# Substitutions in a nanobody against a HicA family toxin

The target was a type II toxin-antitoxin system HicA family toxin from Rhodocyclales.

Target sequence: MSNKAKQVARLRSLPADFTWDEATRLLKLCGFEQLKSKGGSGRKFRHGSGVKFFAHEPHPEPILKKYALEDLIEALQNAGEIE

Starting nanobody, numbered sequentially along the chain: QVQLQESGGGLVQAGGSLRLSCAASGNISSLGRIGWYRQAPGKERELVASISSLGFIDYADSVKGRFTISRDNAKNTVYLQMNSLKPEDTAVYYCAAILKENLGRDYRYPGNLDYWGQGTQVTVSS

Backbone model:
């Protein structure tokens, strides 16, 4: 199983400990690039297909909330990177 | 551009039920999450329920077990079934949506929603 496939499987389980670093790595593995931020915690990502994803970088713990994982799954599907 | 049209509001006695509908039209393929929000007099607009294109659902604690959000993709309509209504549920109810391009925004904050309906009044009498 590829590194991308392992990370997708982990994401789909909606784990309580999915980190910001895991999310940004998975986005990069899936062809998303991070766009320049304008300050604050907001971070934007764009896929070559035009699909976008937004998330607040979590503080103080680096753990993403469940809704962000749900939206990440949808964004990856919309980009055609996962089933 | 997208239009959201609410219907189904009205006056109901406490303990009663109402079903709200949110019909989406226009470029509906661009929509991600759709939800219901409410604003009581003198209060801020707050999340009631949300449903994603994948069927992920979230409810405000105050309505869990009483309200049910659902989606009919064939009709491009999202519903809010409101049971066991209380006077505290009295508010203007709004349908709102986040565009797919803005997925990842926290839908619990009304300022993050891209499109809003006009609102429908729900009044629950004691």
């Amino acid at each position: 199983m590829s590194n991308k496939a392992k990370q997708v499987a982990r994401l789909r389980s909606l784990p309580a400990d999915f980190t910001w670093d895991e999310a940004t790595r998975l986005l990069k593995l899936c062809g998303f690039e991070q766009l320049k931020s304008k300050g604050g915690s907001g971070r934007k990502f764009r896929h070559g297909s035009g699909v976008k994803f937004f998330a607040h970088e979590p503080h103080p713990e680096p753990i993403l909330k469940k809704y962000a994982l749900e939206d990440l799954i949808e964004a990856l599907q919309n980009a055609g990177e996962i089933e | 551009q997208v239009q959201l049209q609410e219907s189904g509001g009205g006056l109901v006695q406490a303990g009663g039920s109402l079903r709200l509908s949110c019909a989406a039209s226009g470029n509906i393929s661009s929509l991600g999450r759709i939800g219901w929000y409410r604003q009581a007099p003198g209060k801020e607009r707050e999340l009631v329920a949300s449903i994603s294109s994948l069927g992920f659902i979230d409810y405000a604690d105050s309505v869990k077990g009483r309200f049910t959000i659902s989606r009919d993709n064939a009709k491009n309509t999202v519903y809010l079934q409101m049971n066991s209504l209380k006077p505290e549920d009295t508010a203007v109810y709004y349908c709102a949506a986040i565009l797919k391009e803005n997925l990842g925004r926290d839908y619990r904050y009304p300022g993050n929603l891209d499109y809003w309906g006009q609102g429908t009044q729900v009044t629950v009498s004691s």

All structures and binding changes described here were computer predictions, not laboratory measurements.

## 1. Positions 54 and 105

Substituting L to E at position 54 and R to L at position 105 greatly reduced predicted binding. In the parent, L54 of CDR2 rested against target I73, E74 and Q77, while R105 of CDR3 lay on target F54. The new design could not be placed reliably. A carboxylate beside target E74 may have been repelled, although neither substitution was tested alone.

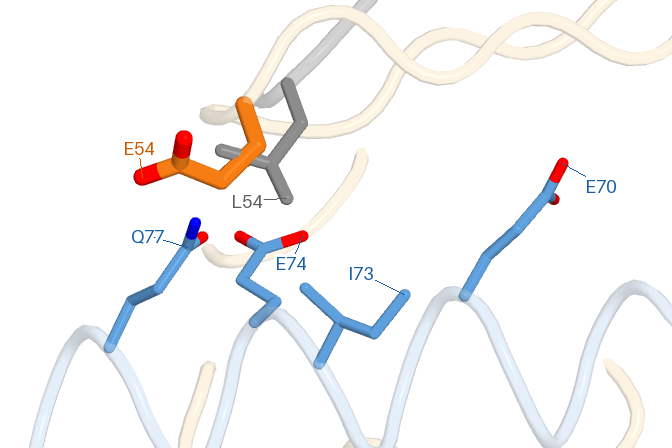
L to E at position 54 near target E70, I73, E74 and Q77, with the old side chain gray, the new one orange and target residues blue. Only one of the repeated predictions is pictured each time, with dashes for its possible hydrogen bonds; some don't hold up in repeat predictions, and the text doesn't count them.

## 2. Positions 53 and 103

With S to F at position 53 and L to F at position 103, the design was predicted to bind far more weakly. S53 had hydrogen-bonded to target E74. L103 had paired its backbone with that of target F54, a strand residue, and packed against the helical D71 and E74. No dependable pose emerged, perhaps because one or both rings were too bulky.

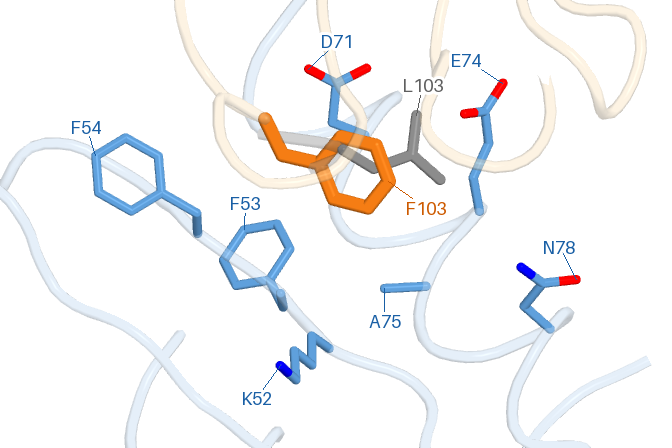
L to F at position 103, with target F53, F54, D71, E74 and A75.

## 3. Position 107

Y to N at position 107 reduced predicted binding. The tyrosine in CDR3 had packed against target Y67, whereas the smaller, polar asparagine made no lasting contact. New hydrogen bonds from binder S52 and the backbones of S53 and L54 to target E74 did not compensate.

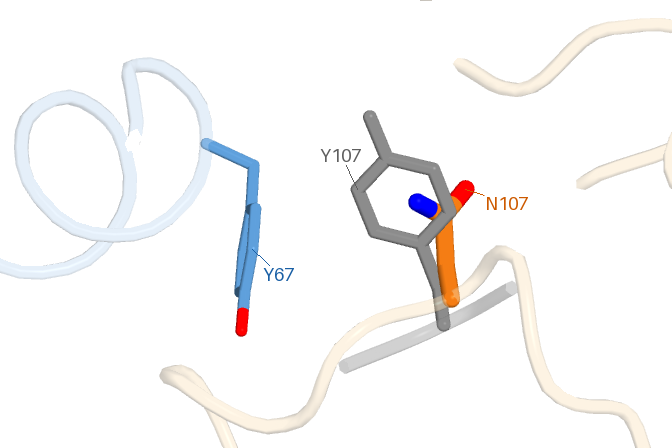
Y to N at position 107, with target Y67.

## 4. Position 56

Predicted binding fell sharply with F to K at position 56. This CDR2 phenylalanine had covered target L14, in a loop, and E70, and without it the binding arrangement became uncertain. Lysine might have paired with the glutamate, but it was probably a poor replacement for a broad nonpolar ring against leucine.

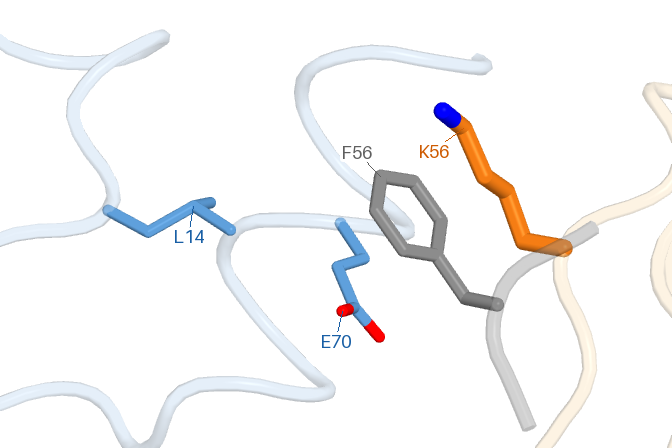
F to K at position 56, with target L14 and E70.

## 5. Positions 103 and 104

L to R at position 103 with G to H at position 104 gave a large reduction in predicted binding. In the parent, L103 lay against target F54, D71 and E74, and the G104 backbone hydrogen-bonded to target D71. The design had no trustworthy pose, possibly because this stretch of CDR3 sat too close to the target for larger residues.

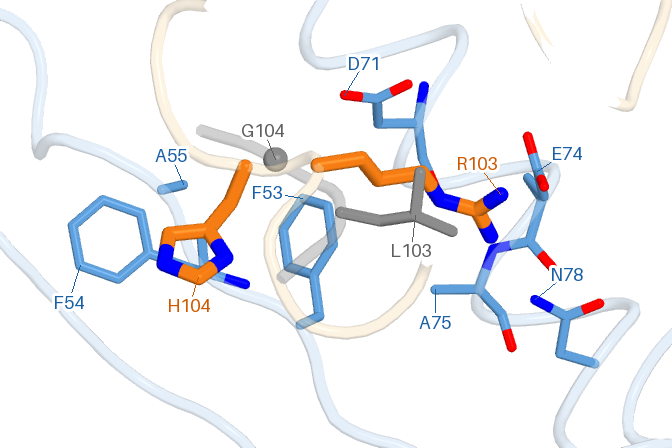
L to R at position 103 and G to H at position 104, laid onto the parent's pose, with target F53, F54, D71 and E74.

## 6. Positions 53 and 105

S to G at position 53 and R to K at position 105 improved predicted binding. G53 hydrogen-bonded to target E74 through its backbone, as serine had through its side chain. K105, still long and positive, lay on target F54 as arginine had. Glycine may have let CDR2 settle more comfortably, but the contributions could not be separated. This design became the parent.

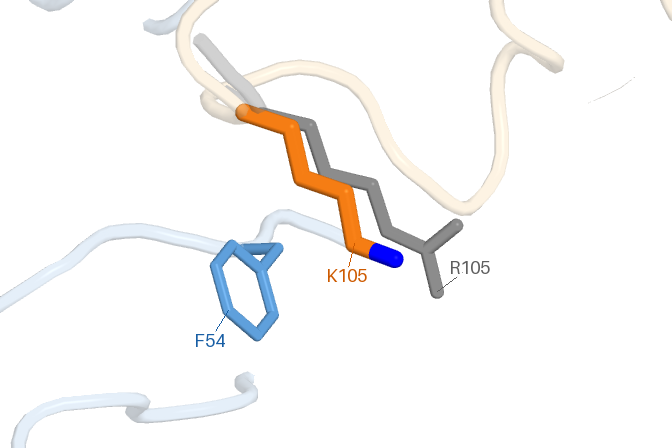
R to K at position 105, with target F54.

## 7. Positions 57 and 107

The design with I to L at position 57 and Y to F at position 107 was predicted to bind more tightly. Position 57 in CDR2 made no stable target contact before or after, and F107 lost the tyrosine's packing against target Y67. The contacts therefore did not explain the gain, though they suggested that this packing was dispensable. Both substitutions were carried forward.

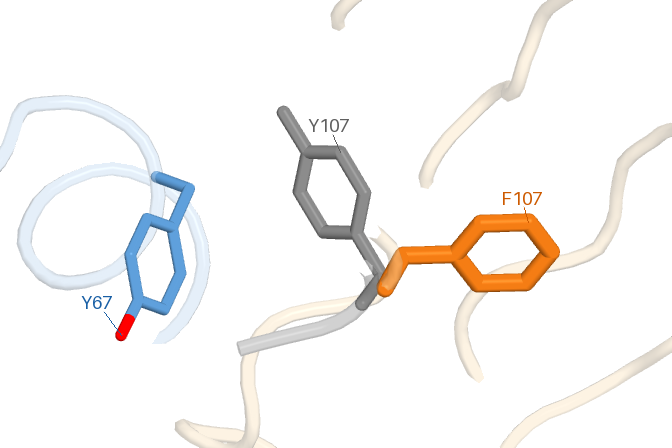
Y to F at position 107, with target Y67.

## 8. Position 54

After L to Y at position 54, predicted binding was reduced. Tyrosine still packed against target E74 and Q77 and added a backbone hydrogen bond to E74, but it lost I73. Binder F56 shifted from target L14 to I73, and R33 in CDR1 lost its salt bridges to target E70 and D71. The larger ring seemed to unsettle its neighbors, at a cost that new contacts elsewhere did not repay.

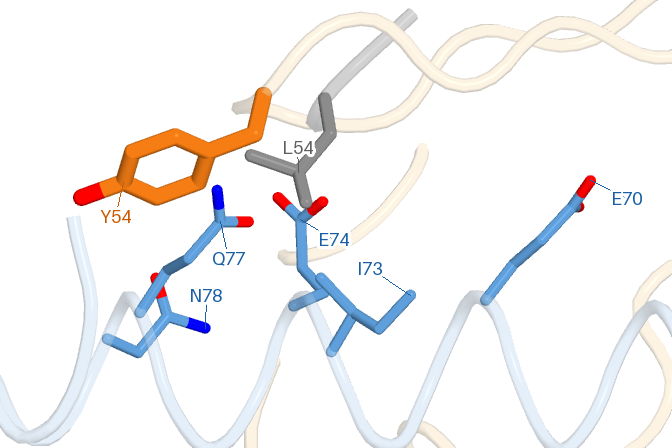
L to Y at position 54, with target I73, E74, Q77 and N78.

## 9. Position 104

G to N at position 104 left the design predicted to bind much more weakly. The glycine backbone had hydrogen-bonded to target D71, and with asparagine no convincing complex formed in the model. Glycine needs little space and adopts backbone angles that most residues resist. Either property could explain this result and the earlier one involving histidine.

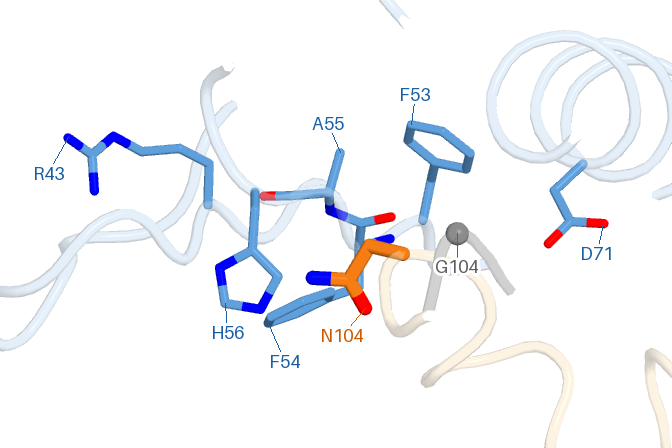
G to N at position 104, laid onto the parent's pose, with target R43, F53, F54 and D71.

## 10. Positions 101 and 106

E to D at position 101 and D to E at position 106 greatly reduced predicted binding. Within CDR3, D101 packed against target K52, which glutamate had only grazed, and E106 kept the contact with target Y67. Binder S52 and L54 gained hydrogen bonds to target E74, while binder F56 lost target L14. Charge was conserved, and these modest shifts did not clearly account for so large a drop.

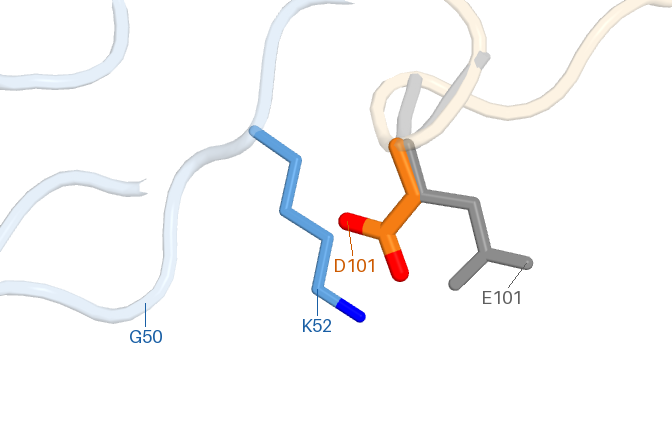
E to D at position 101, with target G50 and K52.

## 11. Position 32

Predicted binding was improved by G to T at position 32. This CDR1 glycine had only brushed target E74, whereas threonine hydrogen-bonded to it. A hydroxyl on a short side chain apparently reached the carboxylate without displacing other contacts. The design became the new parent.

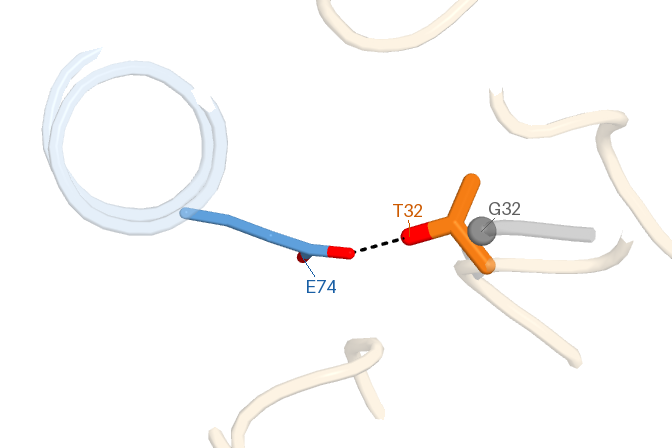
G to T at position 32, with target E74.

## 12. Positions 102 and 104

With N to F at position 102 and G to K at position 104, predicted binding dropped steeply. N102 had made only marginal contact with target F54, and G104 had supplied the backbone hydrogen bond to target D71. The pose could no longer be established. Losing glycine may have been enough, as it was with asparagine, so little could be learned about position 102.

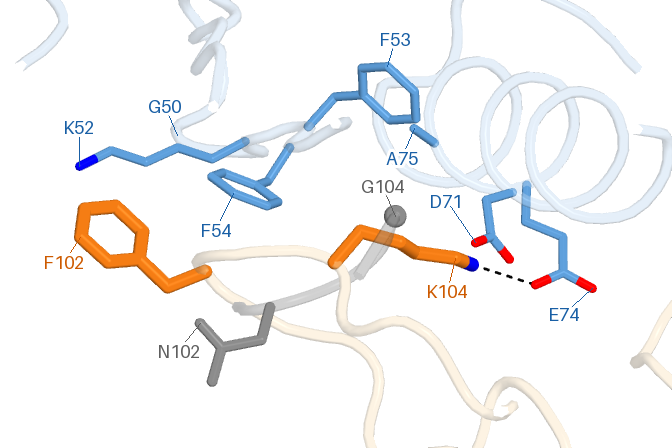
N to F at position 102 and G to K at position 104, with target K52, F53, F54 and D71.

## 13. Position 32

A design with T to Q at position 32 was predicted to bind far more weakly. Glutamine kept the hydrogen bond to target E74, packed against it and also bonded to target N78. Binder S52, L54 and F56 gained contacts with E74 too. However, binder R33 lost its salt bridges to target E70 and D71, and G53 lost its bond to E74. The longer side chain probably made its contacts by shifting the binder away from more valuable ones.

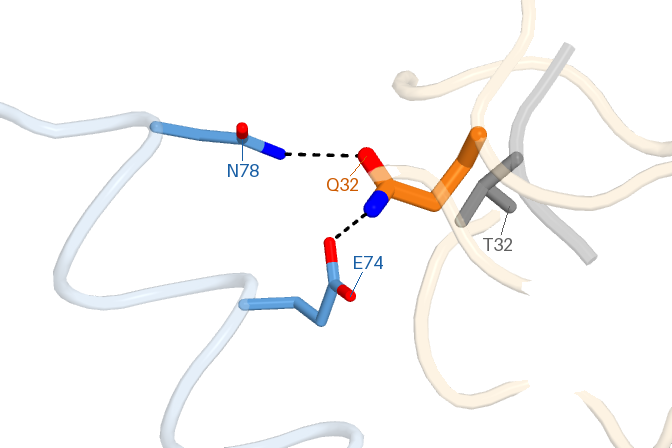
T to Q at position 32, with target E74 and N78.

## 14. Positions 32 and 105

T to R at position 32 and K to I at position 105 caused a large reduction in predicted binding. T32 had hydrogen-bonded to target E74 and K105 had rested on target F54, but the new design had no well-defined placement. Although its charge suited the acidic surface, arginine may have been too long, like glutamine. The branched, uncharged isoleucine could also have contributed.

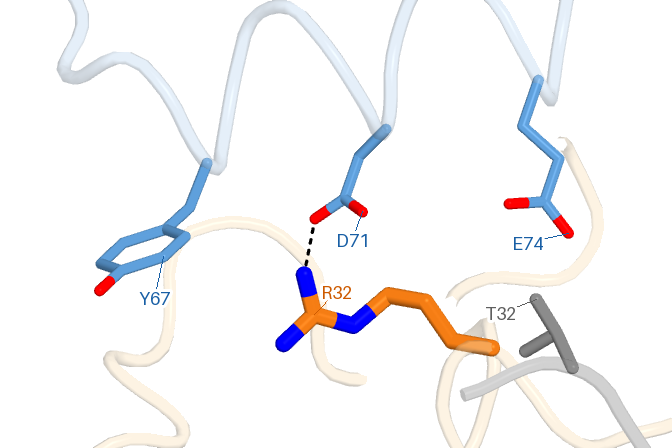
T to R at position 32, with target Y67, D71 and E74.

## 15. Position 103

L to V at position 103 strongly reduced predicted binding. Valine kept the parent's backbone pairing with target F54 and its packing against D71, E74 and A75. Yet the binder's R33 salt bridges and the bond from G53 to target E74 disappeared, while binder K100 gained a backbone hydrogen bond to target N78. Leucine's exact size and shape may have held the other loops in place.

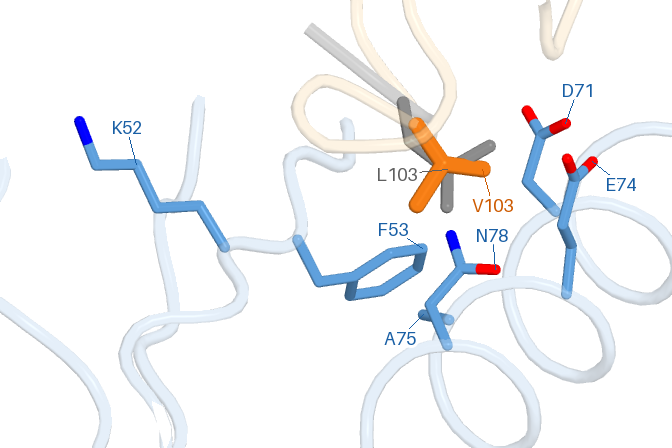
L to V at position 103, with target F53, D71, E74 and A75.

## 16. Positions 32 and 54

Combining T to I at position 32 with L to S at position 54 made predicted binding much weaker. Isoleucine touched target E74 but had no hydroxyl to bond with it. Serine formed hydrogen bonds to target E74 and Q77 but gave up I73. The binder also lost its R33 salt bridges and the contact between F56 and target L14. The added polar contacts apparently could not offset these losses.

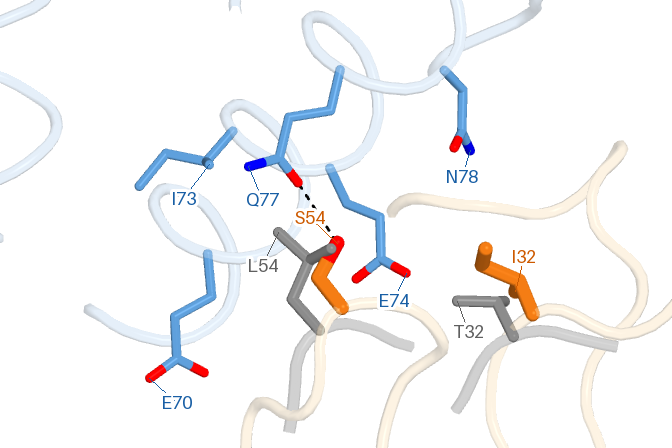
T to I at position 32 and L to S at position 54, with target E70, I73, E74 and Q77.

## 17. Positions 56 and 103

Predicted binding was greatly reduced by F to L at position 56 and L to K at position 103. F56 had packed against target L14 and E70, and L103 against D71, E74 and A75. No reliable pose remained for comparison. Leucine may have covered too little surface at position 56, or lysine may have brought a charge into a snug site at position 103.

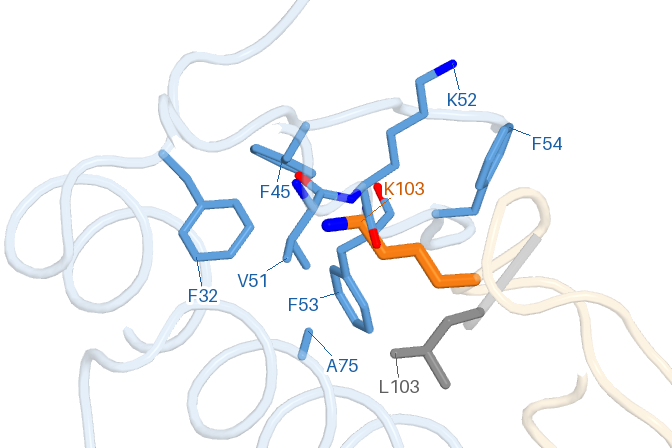
L to K at position 103, laid onto the parent's pose, with target F45, V51, F53, F54 and A75.

## 18. Positions 54 and 56

With L to V at position 54 and F to H at position 56, the design was predicted to bind far more weakly. The shorter valine kept target E74 but lost I73 and Q77. The more polar histidine kept target E70 but lost L14. Binder G104 also lost its hydrogen bond to target D71. CDR2 had left both of its hydrophobic partners, a likely reason for the decline.

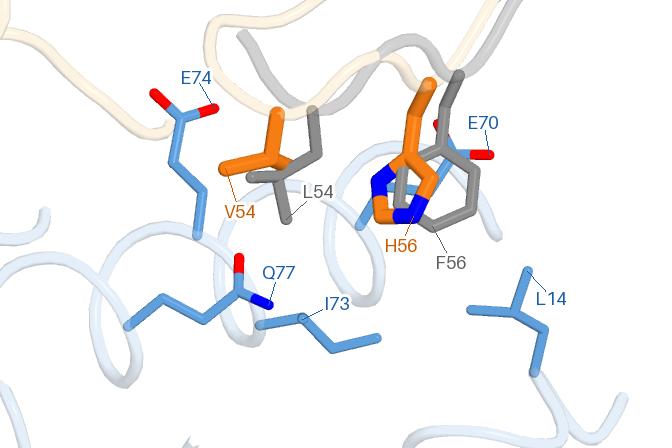
L to V at position 54 and F to H at position 56, with target L14, E70, I73, E74 and Q77.

## 19. Position 54

L to Y at position 54, now in the parent containing T32, greatly reduced predicted binding. Tyrosine packed against target E74 and Q77 and hydrogen-bonded to N78. As in design 8, it lost target I73 and binder F56 lost target L14. This time the R33 salt bridges survived, which pointed to the lost hydrophobic packing as the shared problem.

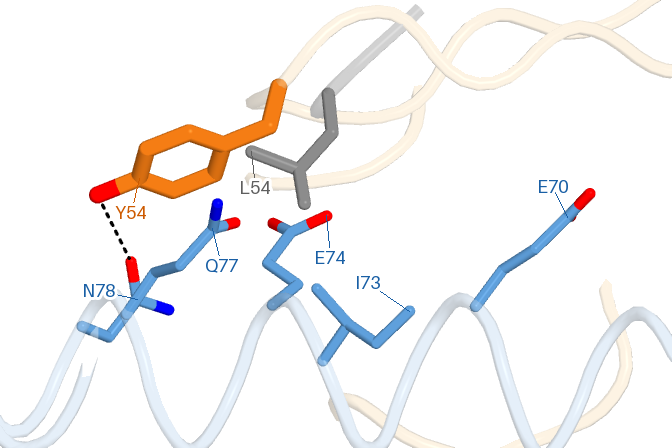
L to Y at position 54, with target E70, I73, E74, Q77 and N78.

## The best design and what the target favored

Design 11 was the best overall and was predicted to bind far more tightly than the starting nanobody, with a confidently modelled interface. It carried G to T at position 32, S to G at position 53, I to L at position 57, R to K at position 105 and Y to F at position 107.

Final sequence: QVQLQESGGGLVQAGGSLRLSCAASGNISSLTRIGWYRQAPGKERELVASISGLGFLDYADSVKGRFTISRDNAKNTVYLQMNSLKPEDTAVYYCAAILKENLGKDFRYPGNLDYWGQGTQVTVSS

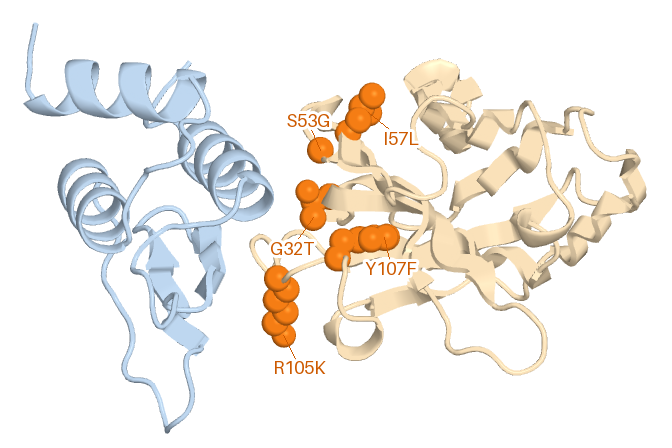
The final complex, with the target pale blue, the binder pale orange and side chains that differ from the start as orange spheres.

Against the target's acidic helical face, the predictions favored a short hydrogen-bond donor at binder position 32 and the G53 backbone, both directed at target E74. They also favored keeping the positive R33 paired with target E70 and D71. Alongside these, CDR2 needed well-fitted hydrophobic side chains: leucine at position 54 against target I73, and phenylalanine at position 56 against target L14.

In CDR3, the predictions favored leucine at position 103, pairing with the target strand while packing against the helix, and glycine at position 104, bonding to target D71. K105 on target F54 and D106 on target Y67 completed the interface, though neither position was varied alone.

The predictions argued against long side chains at position 32, any side chain at position 104, and replacing L54, F56 or L103, even with similar residues. Extra hydrogen bonds were not worth having when they came at the expense of the R33 salt bridges or the packing against target L14 and I73.